Target, the preprotein translocase subunit YajC from a Clostridia bacterium: MYFTVVRPQQKMRKERQEMLDNLKVGDKIVTIGGIYGKITTLKEDVMQLEVAPNMVLKMQRAAVSFVEVDEKKEKQKEK

Starting design, a 78-residue minibinder: SDEARARLRAIAEPIGSERFVAGFVSTVRQMLDGGASVSRIKAIVARHVERMYDEDDPDRETVLSYLLEAVDIVAEAR

The two are predicted to dock like this:
Amino acid sequence: MYFTVVRPQQKMRKERQEMLDNLKVGDKIVTIGGIYGKITTLKEDVMQLEVAPNMVLKMQRAAVSFVEVDEKKEKQKEK
Amino acid sequence: SDEARARLRAIAEPIGSERFVAGFVSTVRQMLDGGASVSRIKAIVARHVERMYDEDDPDRETVLSYLLEAVDIVAEAR
């Protein structure tokens, strides 16, 4: 039931492509299968995603569902 | 196996997304291939559900229960 309420908006294909094009190393993302991870390596079609301490998975770039934005955590690390 | 596939389909119906369950299963399979124990994978899954659902979300415990069952199914099918 949860995913029926939060289905992706399909009329903005450009927004999804922009999200995928704008991925960068260090981004915290959620995969299509609901797994949170941090991008450690990023190439044209594949990425490596740290999903737990010392657990890095190789996944397709297109497997990213959403980018998690946490401006407070990013500012803390930058400082 | 046919039994594992039928059980995973039964989980996909209440979650409402075959794509989500397929992606989850693929990720769990990768964790197992990398040598993670079932117990570690379940701990990771529990943490991720906590991030995805607020404490007061009525679906949180139900989704967690289904996903933990899916971990067992994938591990048994290996």

The binder's second and third helices lie against a largely nonpolar site formed by target I32 to Y36, including two glycines, and target V51 to K58. Residues below belong to the binder unless marked as the target's. Nothing here is measured: structures and outcomes alike are computed predictions.

## Round 1

F24 rests on target G33 and I35, while D57 in helix 4 has no lasting target contact. Is there any binding benefit from F24Q+D57P?

Prediction: None; it is a large liability, and the start remains the running best. No reliable bound pose emerges. Polar glutamine may be a poor substitute for a ring covering nonpolar surface.

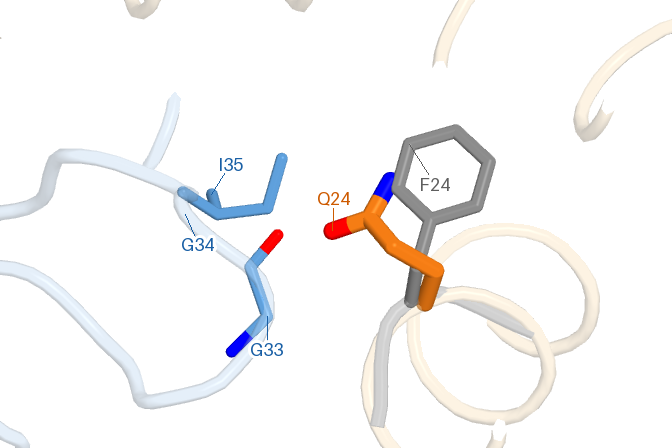
F24Q near target G33, G34 and I35, with the old side chain gray, the new one orange and target residues blue. Dashes in these pictures mark polar contacts in a single prediction; the discussion ignores those that don't recur across predictions.

## Round 2

I15K+F24Y+Q30D replaces the same ring, the noncontacting I15, and Q30, which touches target L57 and hydrogen-bonds to the target K58 backbone. Does this variant hold on as well as before?

Prediction: No, far less well. Its placement is uncertain. Burying a hydroxyl or placing a charge beside target L57 could be costly.

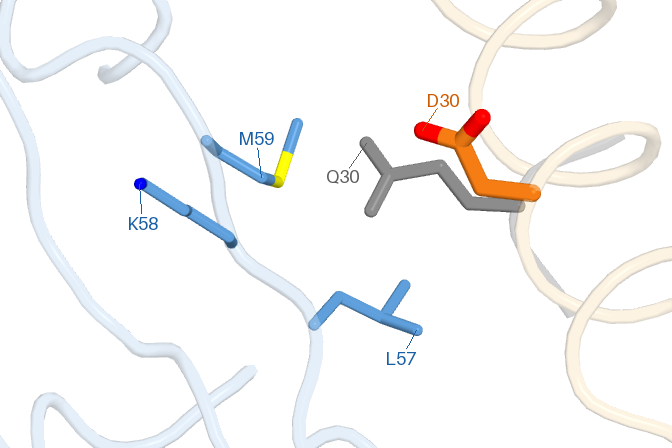
Q30D overlaid on the earlier pose, beside target L57, K58 and M59.

## Round 3

Q30L+D57P revisits the helix 2 glutamine contacting target L57 and K58, along with the noncontacting D57. Does it help or hurt?

Prediction: It helps, and this becomes the running best. L30 keeps the contact with target L57 but loses the hydrogen bond, and P57 stays off the target. Leucine against leucine plausibly makes a better match, although proline could contribute by stiffening the binder.

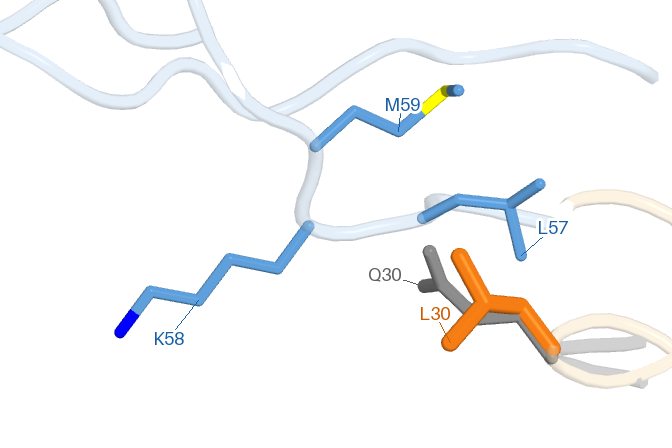
Q30L beside target L57, K58 and M59.

## Round 4

Loop residue M52 touches target G34 and Y36, hydrogen-bonding to the latter through its own backbone. P14 and G16 have no regular target partners. Which way does binding move with P14A+G16N+M52Y?

Prediction: Downward. Y52 meets target V30 and Y36, giving up the glycine contact and hydrogen bond. Its ring may fit less well, or the other changes may strain the fold.

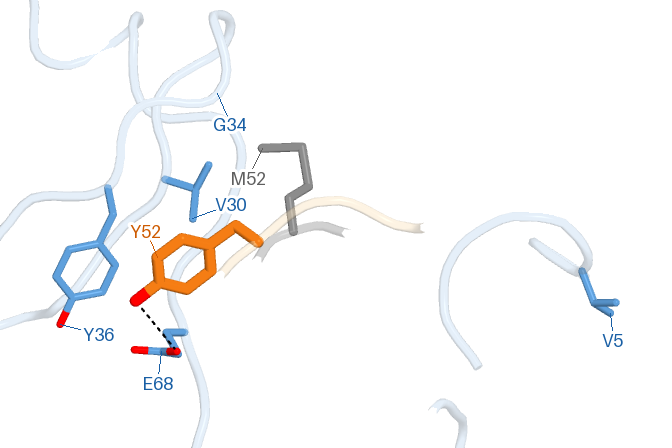
M52Y among target V5, V30, G34, Y36 and E68.

## Round 5

T27 in helix 2 sits against target I35, while I15 and E55 lack persistent contacts. Does I15V+T27S+E55K bring any benefit?

Prediction: None; it is a major setback. The pose shifts, and S27 only grazes target T31, I35, L57 and M59. Threonine's methyl group may fill a space that serine leaves open.

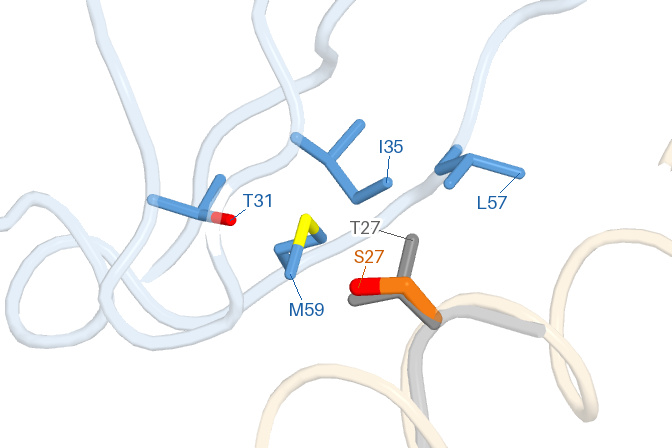
T27S near target T31, I35, L57 and M59.

## Round 6

F20 in helix 2 covers target G33 and G34, and T27 meets target I35. Does the F20Y+T27R variant keep its grip?

Prediction: No, it holds on much less well. No dependable pose is found. Arginine is probably too long and charged for threonine's niche, and the tyrosine hydroxyl may also interfere.

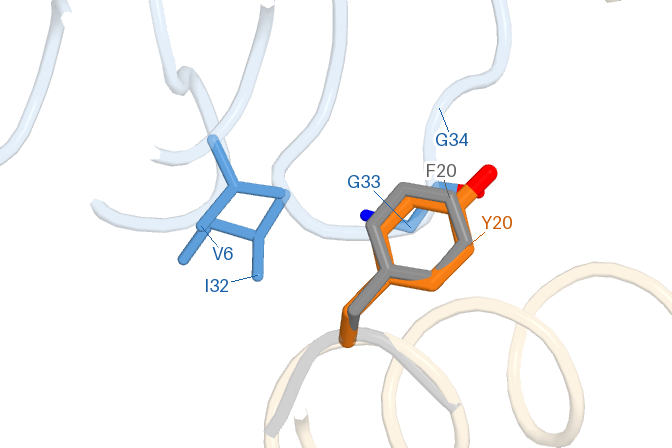
F20Y overlaid on the earlier pose, near target V6, I32, G33 and G34.

## Round 7

In helix 3, R40 touches target M55 and hydrogen-bonds to the target P53 backbone. H48 touches target I35 and Y36, bonding to the latter's backbone. Does F20G+R40Q+H48Q, which also removes the ring over the target glycines, help or hurt?

Prediction: It hurts badly. The binder cannot be placed with confidence, perhaps because three contact points are disturbed together.

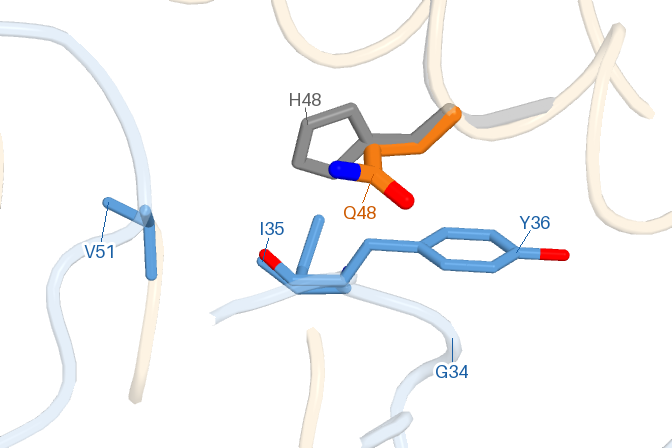
H48Q overlaid on the earlier pose, near target G34, I35, Y36 and V51.

## Round 8

F20N+V63F replaces the ring over target G33 and G34 and a noncontacting helix 4 valine. In which direction does binding move?

Prediction: Sharply downward. There is no trustworthy pose. Small, polar asparagine probably covers the target glycines poorly, and F63 might crowd the binder's fold.

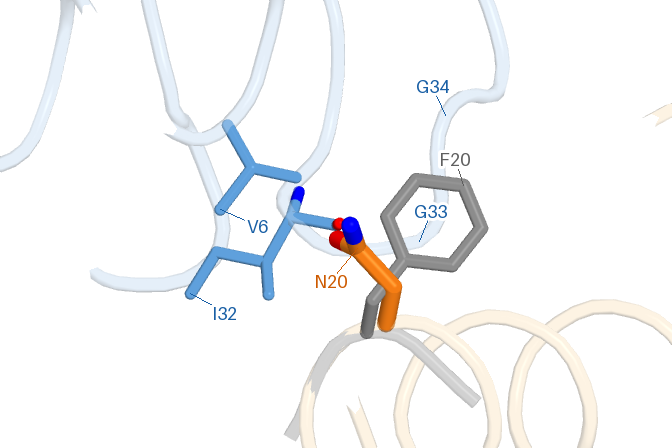
F20N overlaid on the earlier pose, near target V6, I32, G33 and G34.

## Round 9

R40 reaches target P53 and M55, whereas T62 in helix 4 has no regular partner. Is anything gained from R40Y+T62F?

Prediction: No, it is a liability. Y40 still lies against target M55, but the hydrogen bond to target P53 is gone, which may explain the decline.

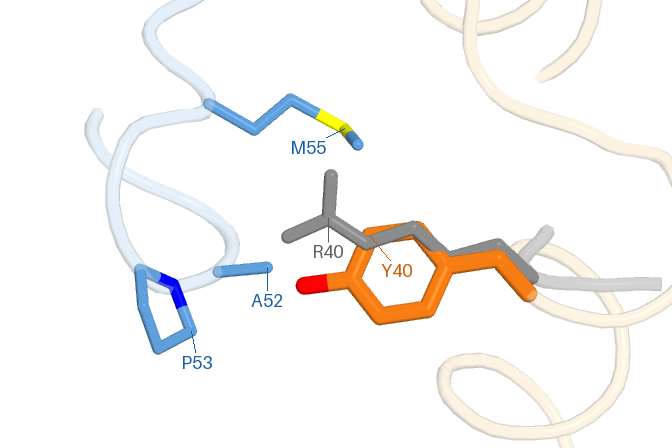
R40Y beside target A52, P53 and M55.

## Round 10

Loop residues G16 and Y53 make no sustained target contact. Does the G16A+Y53F variant hold on as well as the running best?

Prediction: No, far less well. Neither new residue engages the target. Elsewhere, A36 gains contact with target M55, and M52 stops packing against target Y36. These small shifts do not readily explain so large a loss; altered loop geometry might.

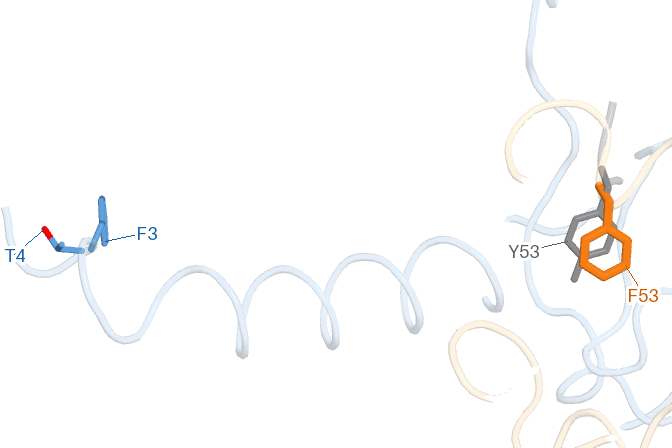
Y53F near target F3 and T4.

## Round 11

P14 in helix 1 is off the interface, while H48 contacts target I35 and Y36. Does P14G+H48S help or hurt?

Prediction: It helps, and both changes join the running best. S48 retains both contacts and the hydrogen bond to the target Y36 backbone, while A36 picks up target M55. The smaller serine may let the binder settle more comfortably, but its effect cannot be separated from that of G14.

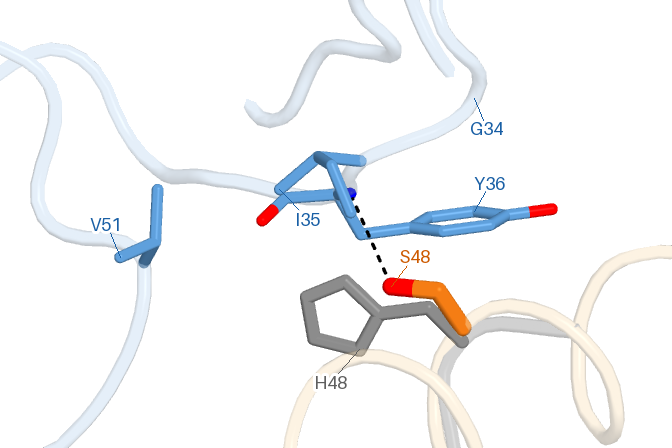
H48S beside target G34, I35, Y36 and V51.

## Round 12

T27 and L30 touch target I35 and L57, respectively. R51 in helix 3 lies along target Y36 and now forms a salt bridge with target E68. Where does binding go with T27N+L30K+R51I?

Prediction: Steeply downward. No convincing pose remains. Polar groups facing nonpolar surface, together with the removal of arginine's charge, are likely causes.

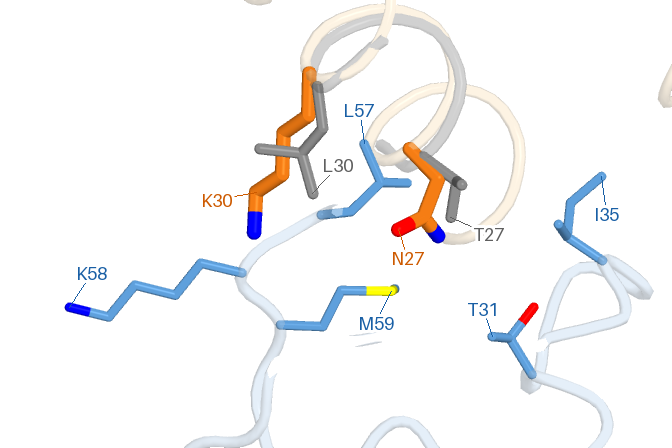
T27N+L30K overlaid on the earlier pose, near target T31, I35, L57, K58 and M59.

## Round 13

R19 in helix 2 touches target I32 but sits near the like charge of target R16. R51 engages target Y36 and E68. Is there any benefit from R19D+R51N?

Prediction: None; binding suffers. D19 scarcely reaches target I32. N51 touches target Y36 and bonds to it through its own backbone, but the salt bridge is lost. These losses seem to outweigh any relief from repulsion.

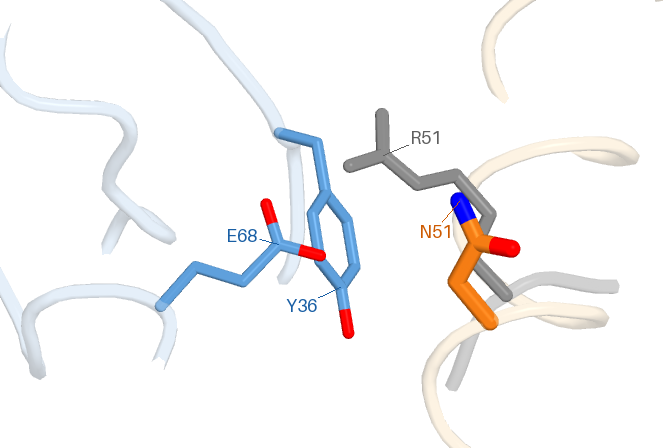
R51N beside target Y36 and E68.

## Round 14

F24L+R51E replaces the ring on target G33 and I35 and the arginine at target Y36 and E68. Is the hold as good as before?

Prediction: No, it is much weaker. The binder shifts, L24 contacts only target I35, and M52 loses its backbone hydrogen bond to target Y36. E51 still touches that tyrosine but brings negative charge near target E68. Reduced coverage and repulsion could both contribute.

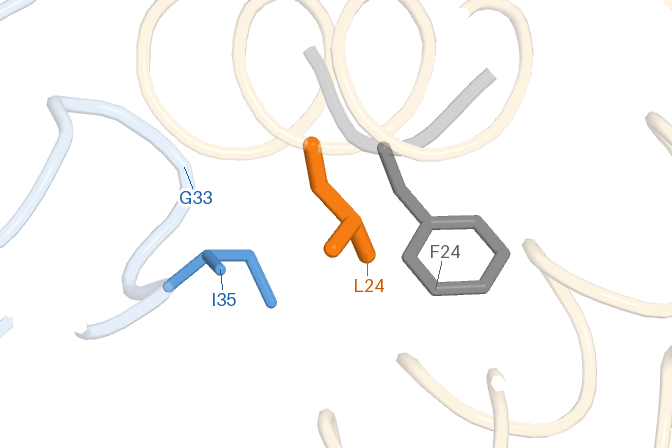
F24L beside target G33 and I35.

## Round 15

R19 rests on target I32 near target R16, and S48 contacts target I35 and Y36. Does R19L+S48H help or hurt?

Prediction: It hurts. L19 keeps the packing without the repulsion, and H48 makes the same contacts as serine, so the contacts offer no explanation. A preference for serine would agree with round 11, though neither round isolates it.

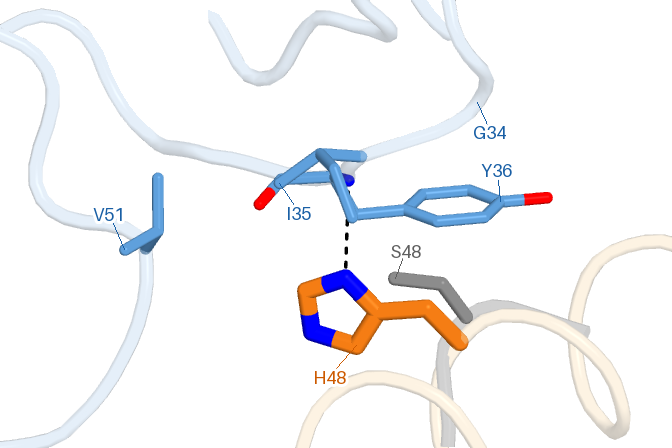
S48H beside target G34, I35, Y36 and V51.

## Round 16

F20 covers the target glycines, L30 meets target L57, and R51 engages target Y36 and E68. Which way does F20I+L30H+R51M move binding?

Prediction: Far downward. The bound arrangement is unresolved. Branched isoleucine lacks a flat face, histidine is more polar than leucine, and methionine cannot form a salt bridge; any of these could matter.

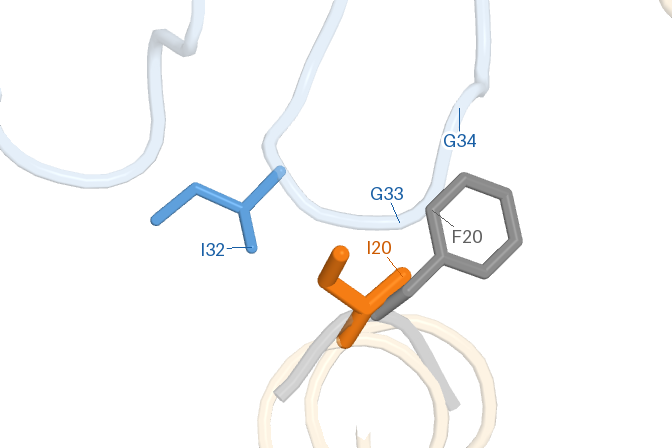
F20I overlaid on the earlier pose, near target I32, G33 and G34.

## Round 17

F20 spans target G33 and G34, and R40 reaches target P53 and M55. Does binding benefit from F20M+R40Q?

Prediction: No, the pair is a liability. M20 covers only target G33, while Q40 brushes target M55 and loses the bond to target P53. I44 gains target V51, but M52 loses its hydrogen bond to target Y36. Both replacements probably cover too little surface.

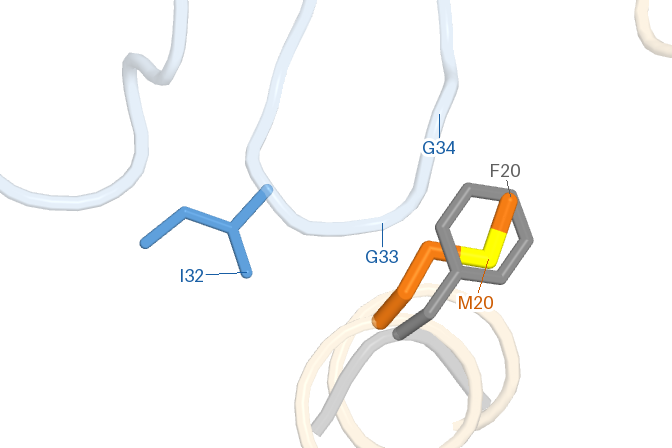
F20M beside target I32, G33 and G34.

## Round 18

In helix 2, G23 only skims target G33. L32 and loop residue E55 have no lasting target contacts. Does the G23N+L32F+E55L variant hold on as well as before?

Prediction: Yes, and even better, so all three changes are kept. N23 lies against target I32 and G33 and hydrogen-bonds to the latter's backbone. L55 reaches target V5, while F32 stays off the interface. The added contacts apparently outweigh two losses at target Y36: packing by S48 and the M52 backbone bond.

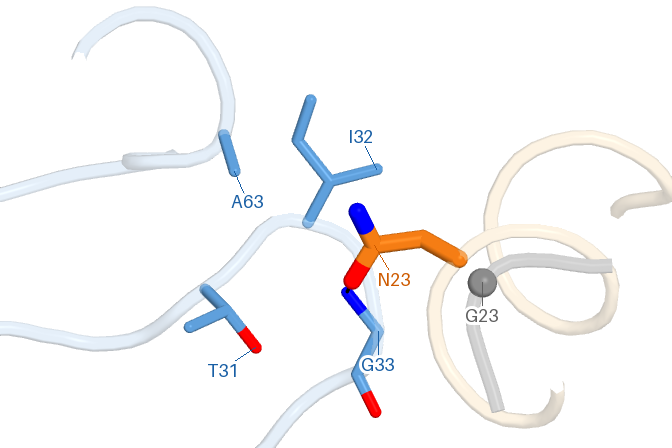
G23N among target T31, I32, G33 and A63.

## The resulting design

The overall best combines Q30L+D57P, P14G+H48S and G23N+L32F+E55L. It is predicted to bind far better than the start, with a confidently modelled interface.

Final sequence: SDEARARLRAIAEGIGSERFVANFVSTVRLMFDGGASVSRIKAIVARSVERMYDLDPPDRETVLSYLLEAVDIVAEAR

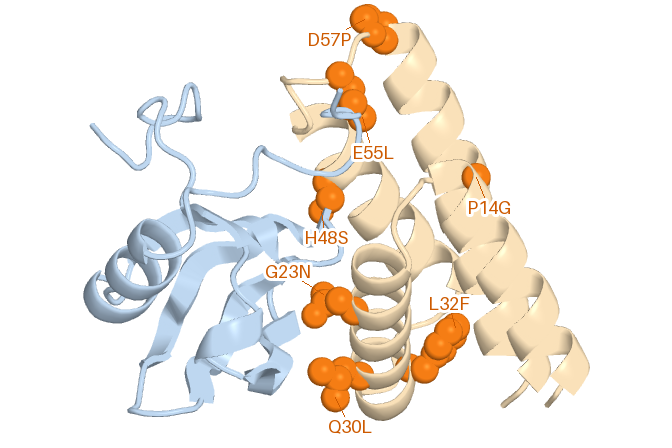
The final complex, with the target pale blue, the binder pale orange and side chains that differ from the start as orange spheres.

## What this target wants

The predictions favor flat, nonpolar rings at F20 and F24 over target G33 to I35. Beside them, T27, L30, M31 and I44 cover the hydrophobic surface around target I35, M55 and L57. Polar side chains suit places where they have a partner: N23, R40 and the small S48 bond to the target backbone at G33, P53 and Y36, and R51 pairs with target E68. A nonpolar residue at 55 can extend the interface to target V5.

Because the changes come in groups, these individual preferences are inferences. The predictions argue against replacing either interface phenylalanine, putting charge at 27 or 30, or giving up the arginines at 40 and 51. They also suggest care with loop residues G16 and Y53, even though neither steadily touches the target.